# Fitting a minibinder to a putative acetyltransferase

The surface covered by this binder is a helix and its neighboring strand and loops on a putative acetyltransferase from Bradyrhizobium sp. STM 3809. Phenylalanines form a hydrophobic patch there, bordered by charged and polar side chains. The binder is a 71-residue helical protein.

Target sequence: MTIQTDRLTLRAWRDEDRAPFAAMSADPDVMRYLRALPTRQACDQWIDFQIKHFAEHGFGFWVVEDRATGAFLGATGLFKVFFDAPFTPAVEIGWRLARAAWGRGIATEAARASLAFGFDTLGLDEIIAYAAPANQASQNVMRKLGMIRDEASDFDHPRVEADSPLRRQAMYRLPRAVWANASR

Starting binder: DKEMKVFMLLFDVQNAPKYKGEPVLKKNAQEVLEILDKNPKMMDVIKKLSEKYRGEGSLEDFLKEVKENAK

Modelled complex:
Amino acid sequence: MTIQTDRLTLRAWRDEDRAPFAAMSADPDVMRYLRALPTRQACDQWIDFQIKHFAEHGFGFWVVEDRATGAFLGATGLFKVFFDAPFTPAVEIGWRLARAAWGRGIATEAARASLAFGFDTLGLDEIIAYAAPANQASQNVMRKLGMIRDEASDFDHPRVEADSPLRRQAMYRLPRAVWANASR
Amino acid sequence: DKEMKVFMLLFDVQNAPKYKGEPVLKKNAQEVLEILDKNPKMMDVIKKLSEKYRGEGSLEDFLKEVKENAK
């Protein structure tokens, strides 16, 4: 399954994506606000989670590819929240992009396509996102997507160490009705 | 979903900053899933143990303690 935008192809993972994903995940600026993937094996296991999620649920994070050049730009998509929290069950949206893709509106473009798939194809009623409060770049994307800040649902990520700067998460929500009214 | 939850809890232990062993995620997950199939209430125990051992980075001690609690 493939989704195309003006500049991007969102597609399934291939074996040749593993090396560039590991290279992107080794960049400390890319991973600044993400839970670390400290080894090639951790990167491969993360990809395997996406492949398994696609097989079981019909969605996951896609590879983001430059449509014109075929270059690997990162990953974007939807994923079930597997930890317990007051807002679960939920489906989250996320993105992580190589530096070559930064400052070009690519995260927003890829995420809009992912949201359209989640609402129009999967029939989801709500999609959430969360990020560390210091991650202003990702929060800016969430606002551009029309996601609504829900401070009352901010939470401590149960899979992150208590003393980590990534422990606290700022919550955003996008209900289907808001997406439908704002869809251009 | 049970299988993905177990994979992620083991993933957290294996990728802790202090962990230095080889990750054998699939085999270890199968062992934990077999325990969970016989003792569904162990899921809460496994979550607490994952939190404990991802801080220590000891996959072997994690698995040992999971097995002890399943008796």

Every structure and binding effect described here is predicted by computer, not measured. Each variant is compared with the parent, the best design so far, and its swaps are carried forward only if it becomes the new parent. Swaps always refer to the binder.

## The first helix and the residues around it

Variant 1. What do F11Q and N15D do together? Binder Phe11 rests against target Leu37, Ala42, Gln45 and Phe49, and binder Asn15 against target Pro38 and Ala42.

Result: A large predicted loss, with no reliable placement of the binder. Losing an aromatic ring from a mostly nonpolar site is a plausible cause, though the new charge may contribute.

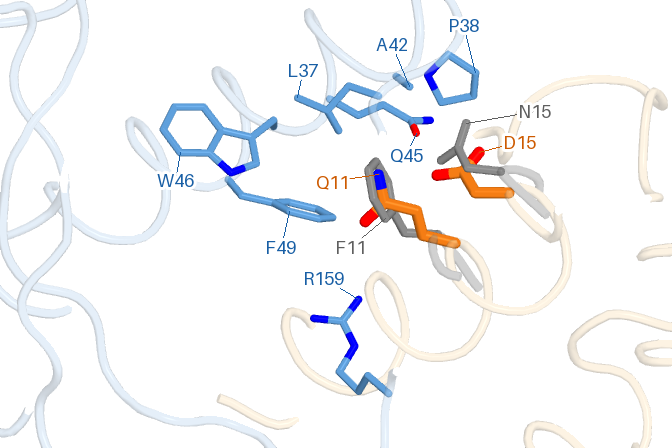
F11Q and N15D near target Leu37, Ala42 and Phe49, with old side chains gray, new ones orange and target residues blue. In every panel, a dashed line is a polar contact in that particular model; the text follows the consensus of the predictions, so the two can differ.

Variant 2. Does E22S matter, when binder Glu22 sits in a loop with no lasting target contact?

Result: Computed binding is essentially unchanged. Serine finds no partner either.

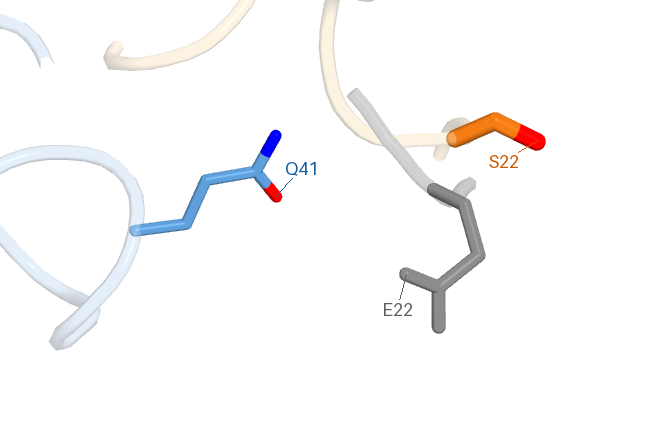
E22S, shown with target Gln41.

Variant 3. What about K5R with E22Q? Binder Lys5, in the first helix, leans on target Phe82, while binder Glu22 has no target partner.

Result: The variant ranks about level with the parent. Arginine keeps the contact with target Phe82, hydrogen-bonds to its backbone and forms a salt bridge with target Asp84; glutamine stays free. The added bonds may only repay the cost of shedding water.

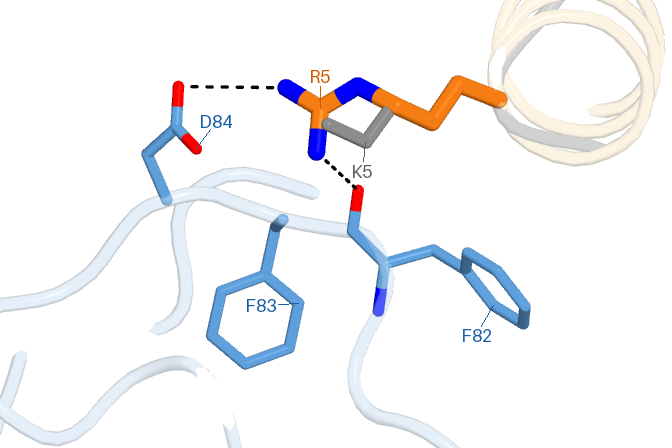
K5R beside target Phe82, Phe83 and Asp84.

Variant 4. How do D12S and K47R fare? Binder Asp12, in the first helix, forms salt bridges with target Arg35 and Arg159, and binder Lys47, in the third, with target Asp84.

Result: They come out far behind in the prediction, and the binder's position becomes uncertain. Arginine preserves lysine's charge, so the missing carboxylate is the likelier culprit.

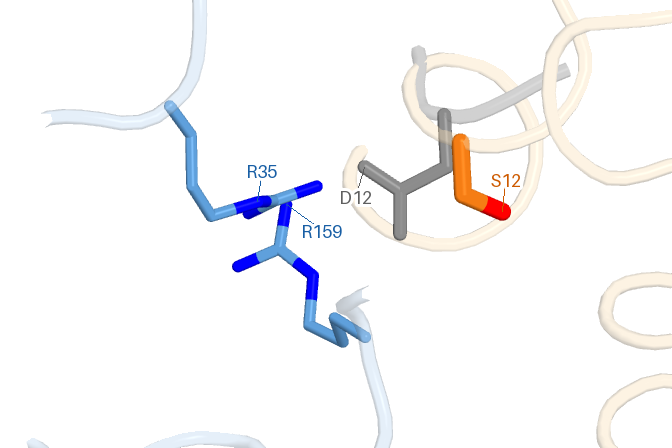
D12S laid onto the parent's pose, with target Arg35 and Arg159.

Variant 5. What if E22S is paired with N28D? Neither binder Glu22 nor binder Asn28, in the second helix, steadily touches the target.

Result: A predicted gain, making this the new parent. Neither new residue holds a contact, while binder Leu25 leaves target Gln45 and Phe49, and binder Arg54 loses its salt bridge to target Glu161. E22S alone was neutral, which points to N28D or the combination, but the contacts do not explain the gain.

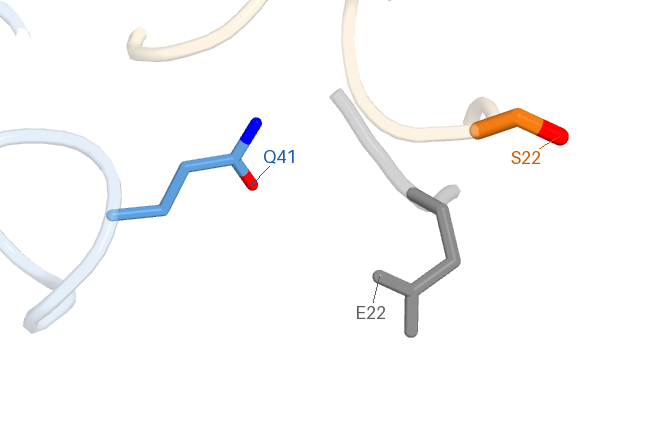
E22S, with target Gln41 in view.

Variant 6. Does V6L make a difference? Binder Val6 lies in the first helix without engaging the target.

Result: Computed binding goes down. Leucine does not engage it either, so the contacts offer no reason.

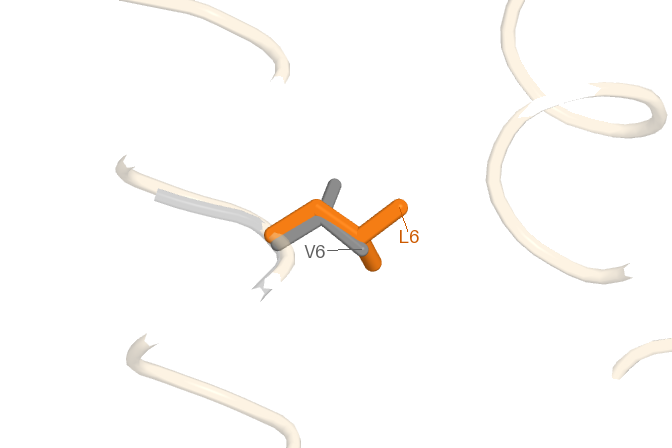
V6L, with no target residue near enough to draw.

## The aromatic patch and its charged border

Variant 7. What follows from D1L plus M8F? Binder Asp1, at the chain's tip, hydrogen-bonds to target His57, pairs with target Lys80, touches target Phe82 and lies near like-charged target Glu56. Binder Met8, in the first helix, nestles among target Phe49, Phe79, Phe82 and Arg159.

Result: The variant ranks far lower, with no dependable bound arrangement. A rigid ring may not fit where flexible methionine does, and leucine cannot replace aspartate's polar bonds.

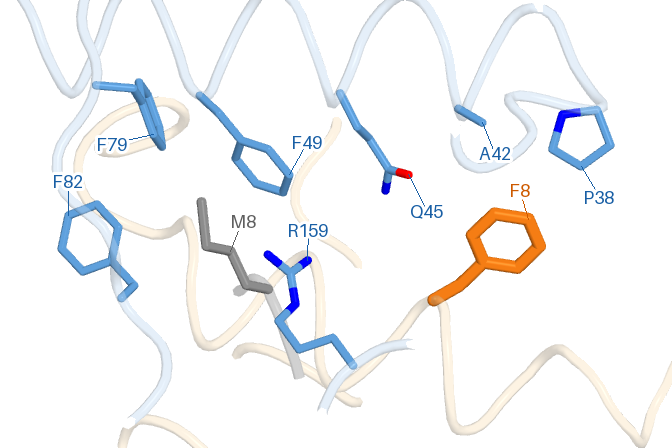
M8F laid onto the parent's pose, among target Phe49, Phe79, Phe82 and Arg159.

Variant 8. What does D12T do alone, where binder Asp12 bridges target Arg35 and Arg159?

Result: Computed binding drops steeply, and the complex cannot be modelled with confidence. Neutral threonine, like serine earlier, cannot form salt bridges, suggesting that these arginines need a negative partner.

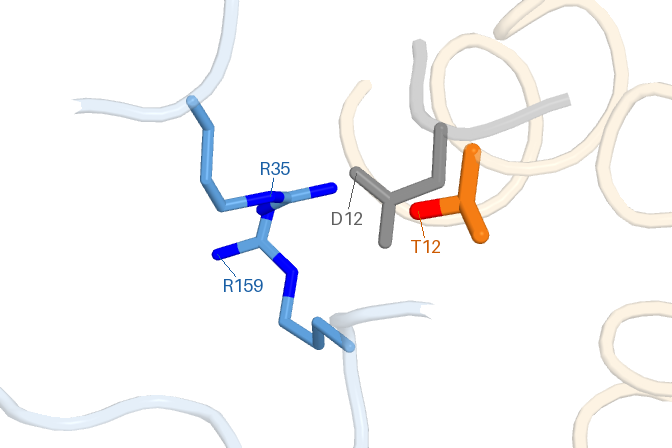
D12T laid onto the parent's pose, beside target Arg35 and Arg159.

Variant 9. How does K47A compare, given the salt bridge from binder Lys47 to target Asp84?

Result: The prediction hardly moves. Alanine makes no lasting contact, so this bridge appears dispensable, perhaps because water competes for both charges.

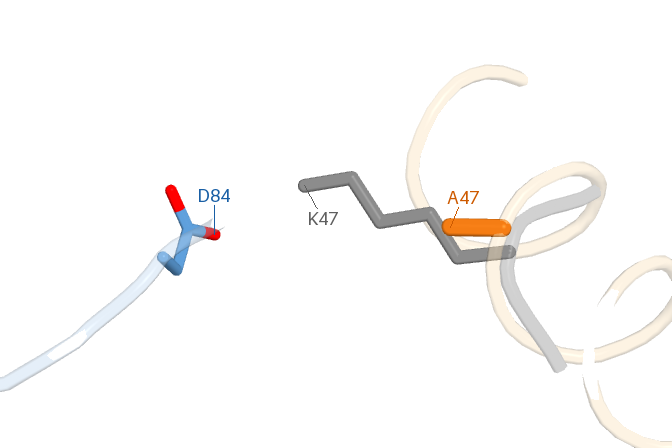
K47A and target Asp84.

Variant 10. What happens with D1L and N15Y? Binder Asp1 engages target His57, Lys80 and Phe82, while binder Asn15 now touches target Pro38.

Result: The pair comes out behind in the prediction. The binder shifts, with its Leu1 backbone hydrogen-bonding to target Glu56, its Tyr15 meeting target Ala42 and its Met8 leaving target Phe49. Either the lost polar bonds or tyrosine's bulk could be responsible.

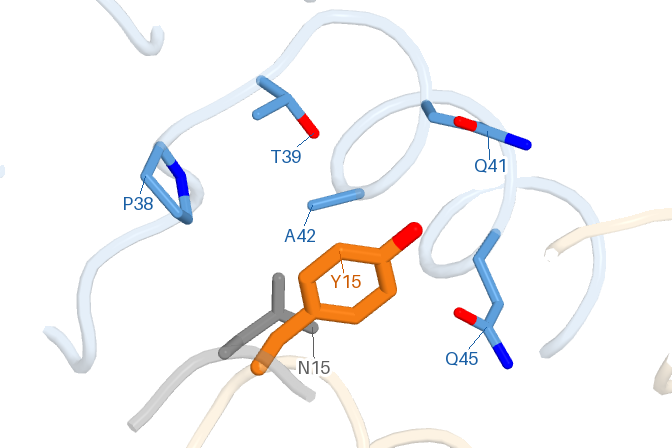
N15Y near target Pro38, Ala42 and Gln45.

Variant 11. How do K5G and F11Y rank? Binder Lys5 touches target Phe82, and binder Phe11 sits among target Leu37, Ala42, Gln45 and Phe49.

Result: Far lower, and no trustworthy pose emerges. Tyrosine's hydroxyl may be hard to bury, and glycine may loosen the helix; this variant cannot separate the two.

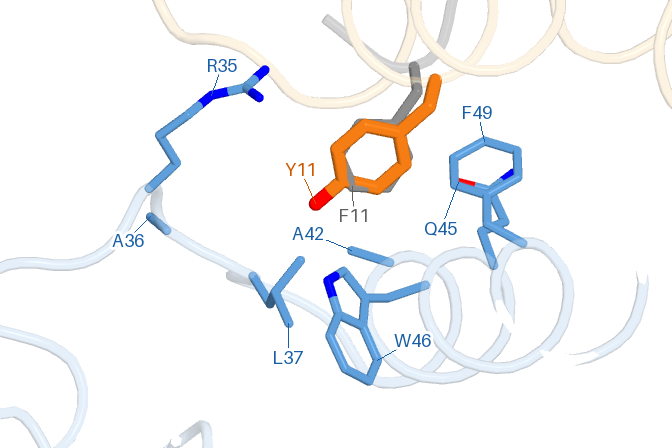
F11Y among target Leu37, Ala42, Gln45 and Phe49.

Variant 12. What comes of E3D with R54L? Binder Glu3, in the first helix, lies against target Lys52 and pairs with its charge. Binder Arg54, in the third, hydrogen-bonds to the backbone of target Pro158 and touches target Arg159.

Result: A predicted loss. In a shifted pose, aspartate keeps the salt bridge but not the packing, and leucine only grazes target Gln41. Giving up arginine's hold on the target loop may be part of the cost.

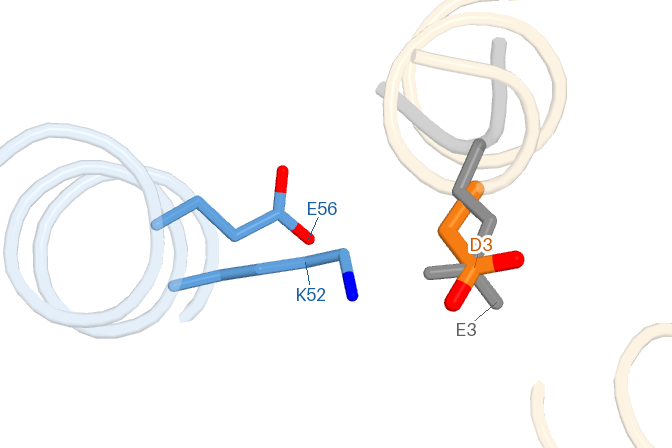
E3D beside target Lys52 and Glu56.

Variant 13. What is the effect of M8S, where binder Met8 reaches target Phe49, Phe79, Phe82 and Arg159?

Result: Computed binding falls sharply, leaving the binder without a clear placement. Serine is probably too short and polar to fill this aromatic site.

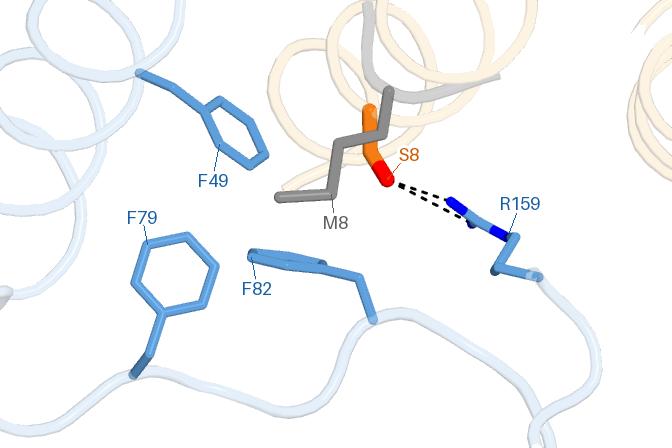
M8S with target Phe49, Phe79, Phe82 and Arg159.

## Along the target helix

Variant 14. What do K5I and F7M bring? Binder Lys5 touches target Phe82, and binder Phe7, also in the first helix, lies on target Phe49 and Lys52.

Result: The variant comes out ahead in the prediction and becomes the parent. Isoleucine has no steady partner, while methionine keeps the ring's partners and adds target Asp48. The binder shifts, so that its Asn15 hydrogen-bonds to target Gln45 and its Tyr19 meets target Glu161. Methionine's flexibility may allow this reseating, but neither swap is tested alone.

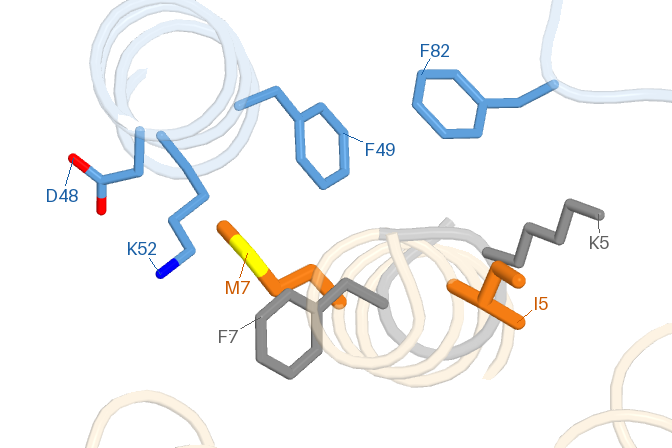
F7M and K5I with target Asp48, Phe49, Lys52 and Phe82.

Variant 15. How does Q14M fare? Binder Gln14, late in the first helix, hydrogen-bonds to target Gln41.

Result: Computed binding goes up, and the swap joins the parent. Methionine lies against target Gln41, suggesting that nonpolar contact is worth more here than a hydrogen bond that water could also supply.

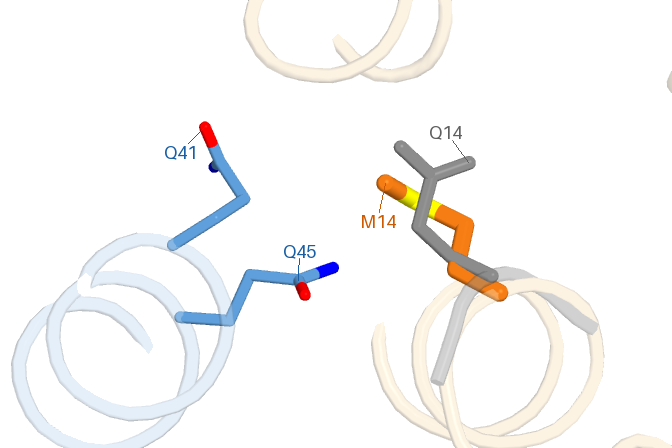
Q14M near target Gln41 and Gln45.

Variant 16. What about M8E with P17Q? Binder Met8 now contacts target Phe49 and Phe82, while binder Pro17, in a loop, has no regular partner.

Result: The predicted loss is large, and the bound geometry is unresolved. Burying a charge against aromatic rings is the likely problem, although removing proline could also disturb the loop.

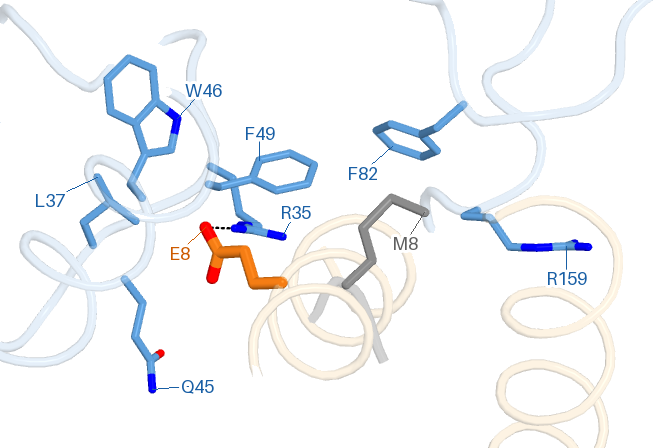
M8E with target Phe49, Phe82 and Arg159.

Variant 17. What does L10F change, when binder Leu10, in the first helix, only brushes target Gln45?

Result: The variant ranks far lower. Phenylalanine finds no stable contact and the pose moves, separating binder Met7 from target Asp48 and breaking the hydrogen bond from binder Asn15 to target Gln45, though binder Met8 gains partners. The ring may act indirectly, by altering the binder's own packing.

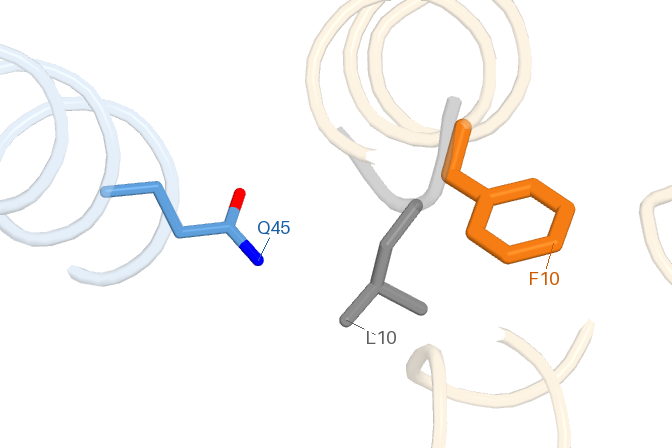
L10F beside target Gln45.

## The interface as a whole

The best design is variant 15, which carries K5I, F7M, Q14M, E22S and N28D. It ranks far above the start, and its interface is predicted with confidence.

Final binder: DKEMIVMMLLFDVMNAPKYKGSPVLKKDAQEVLEILDKNPKMMDVIKKLSEKYRGEGSLEDFLKEVKENAK

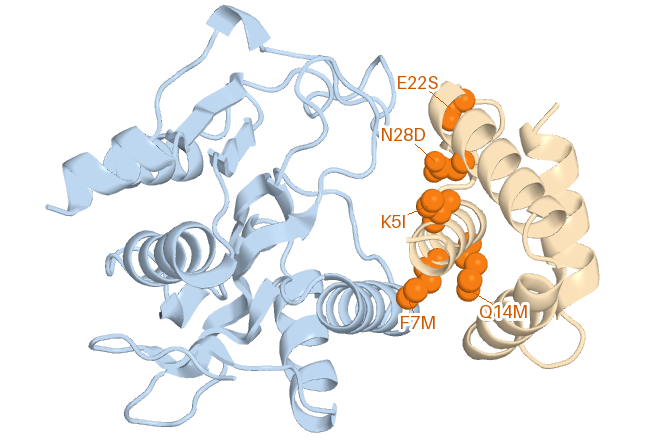
The whole final complex, with the target pale blue, the binder pale orange and side chains that differ from the start as orange spheres.

The predictions favor an interface carried by the binder's first helix. Single swaps give the clearest evidence for a long, flexible hydrophobic side chain at binder position 8, against target Phe49 and Phe82, and a negative charge at position 12, facing target Arg35 and Arg159. Methionine is also preferred over glutamine at position 14, beside target Gln41. Paired swaps suggest, less firmly, phenylalanine at binder position 11, methionine at 7 and aspartate at 1 and 28; binder Asp28 pairs with target Arg159 in the final model.

Salt bridges to target Asp84 make little predicted difference in the variants that test them. The predictions argue against small polar or charged residues at binder position 8, neutral ones at 12, and extra bulk at 6 and 10, even though those two positions make little or no contact with the target.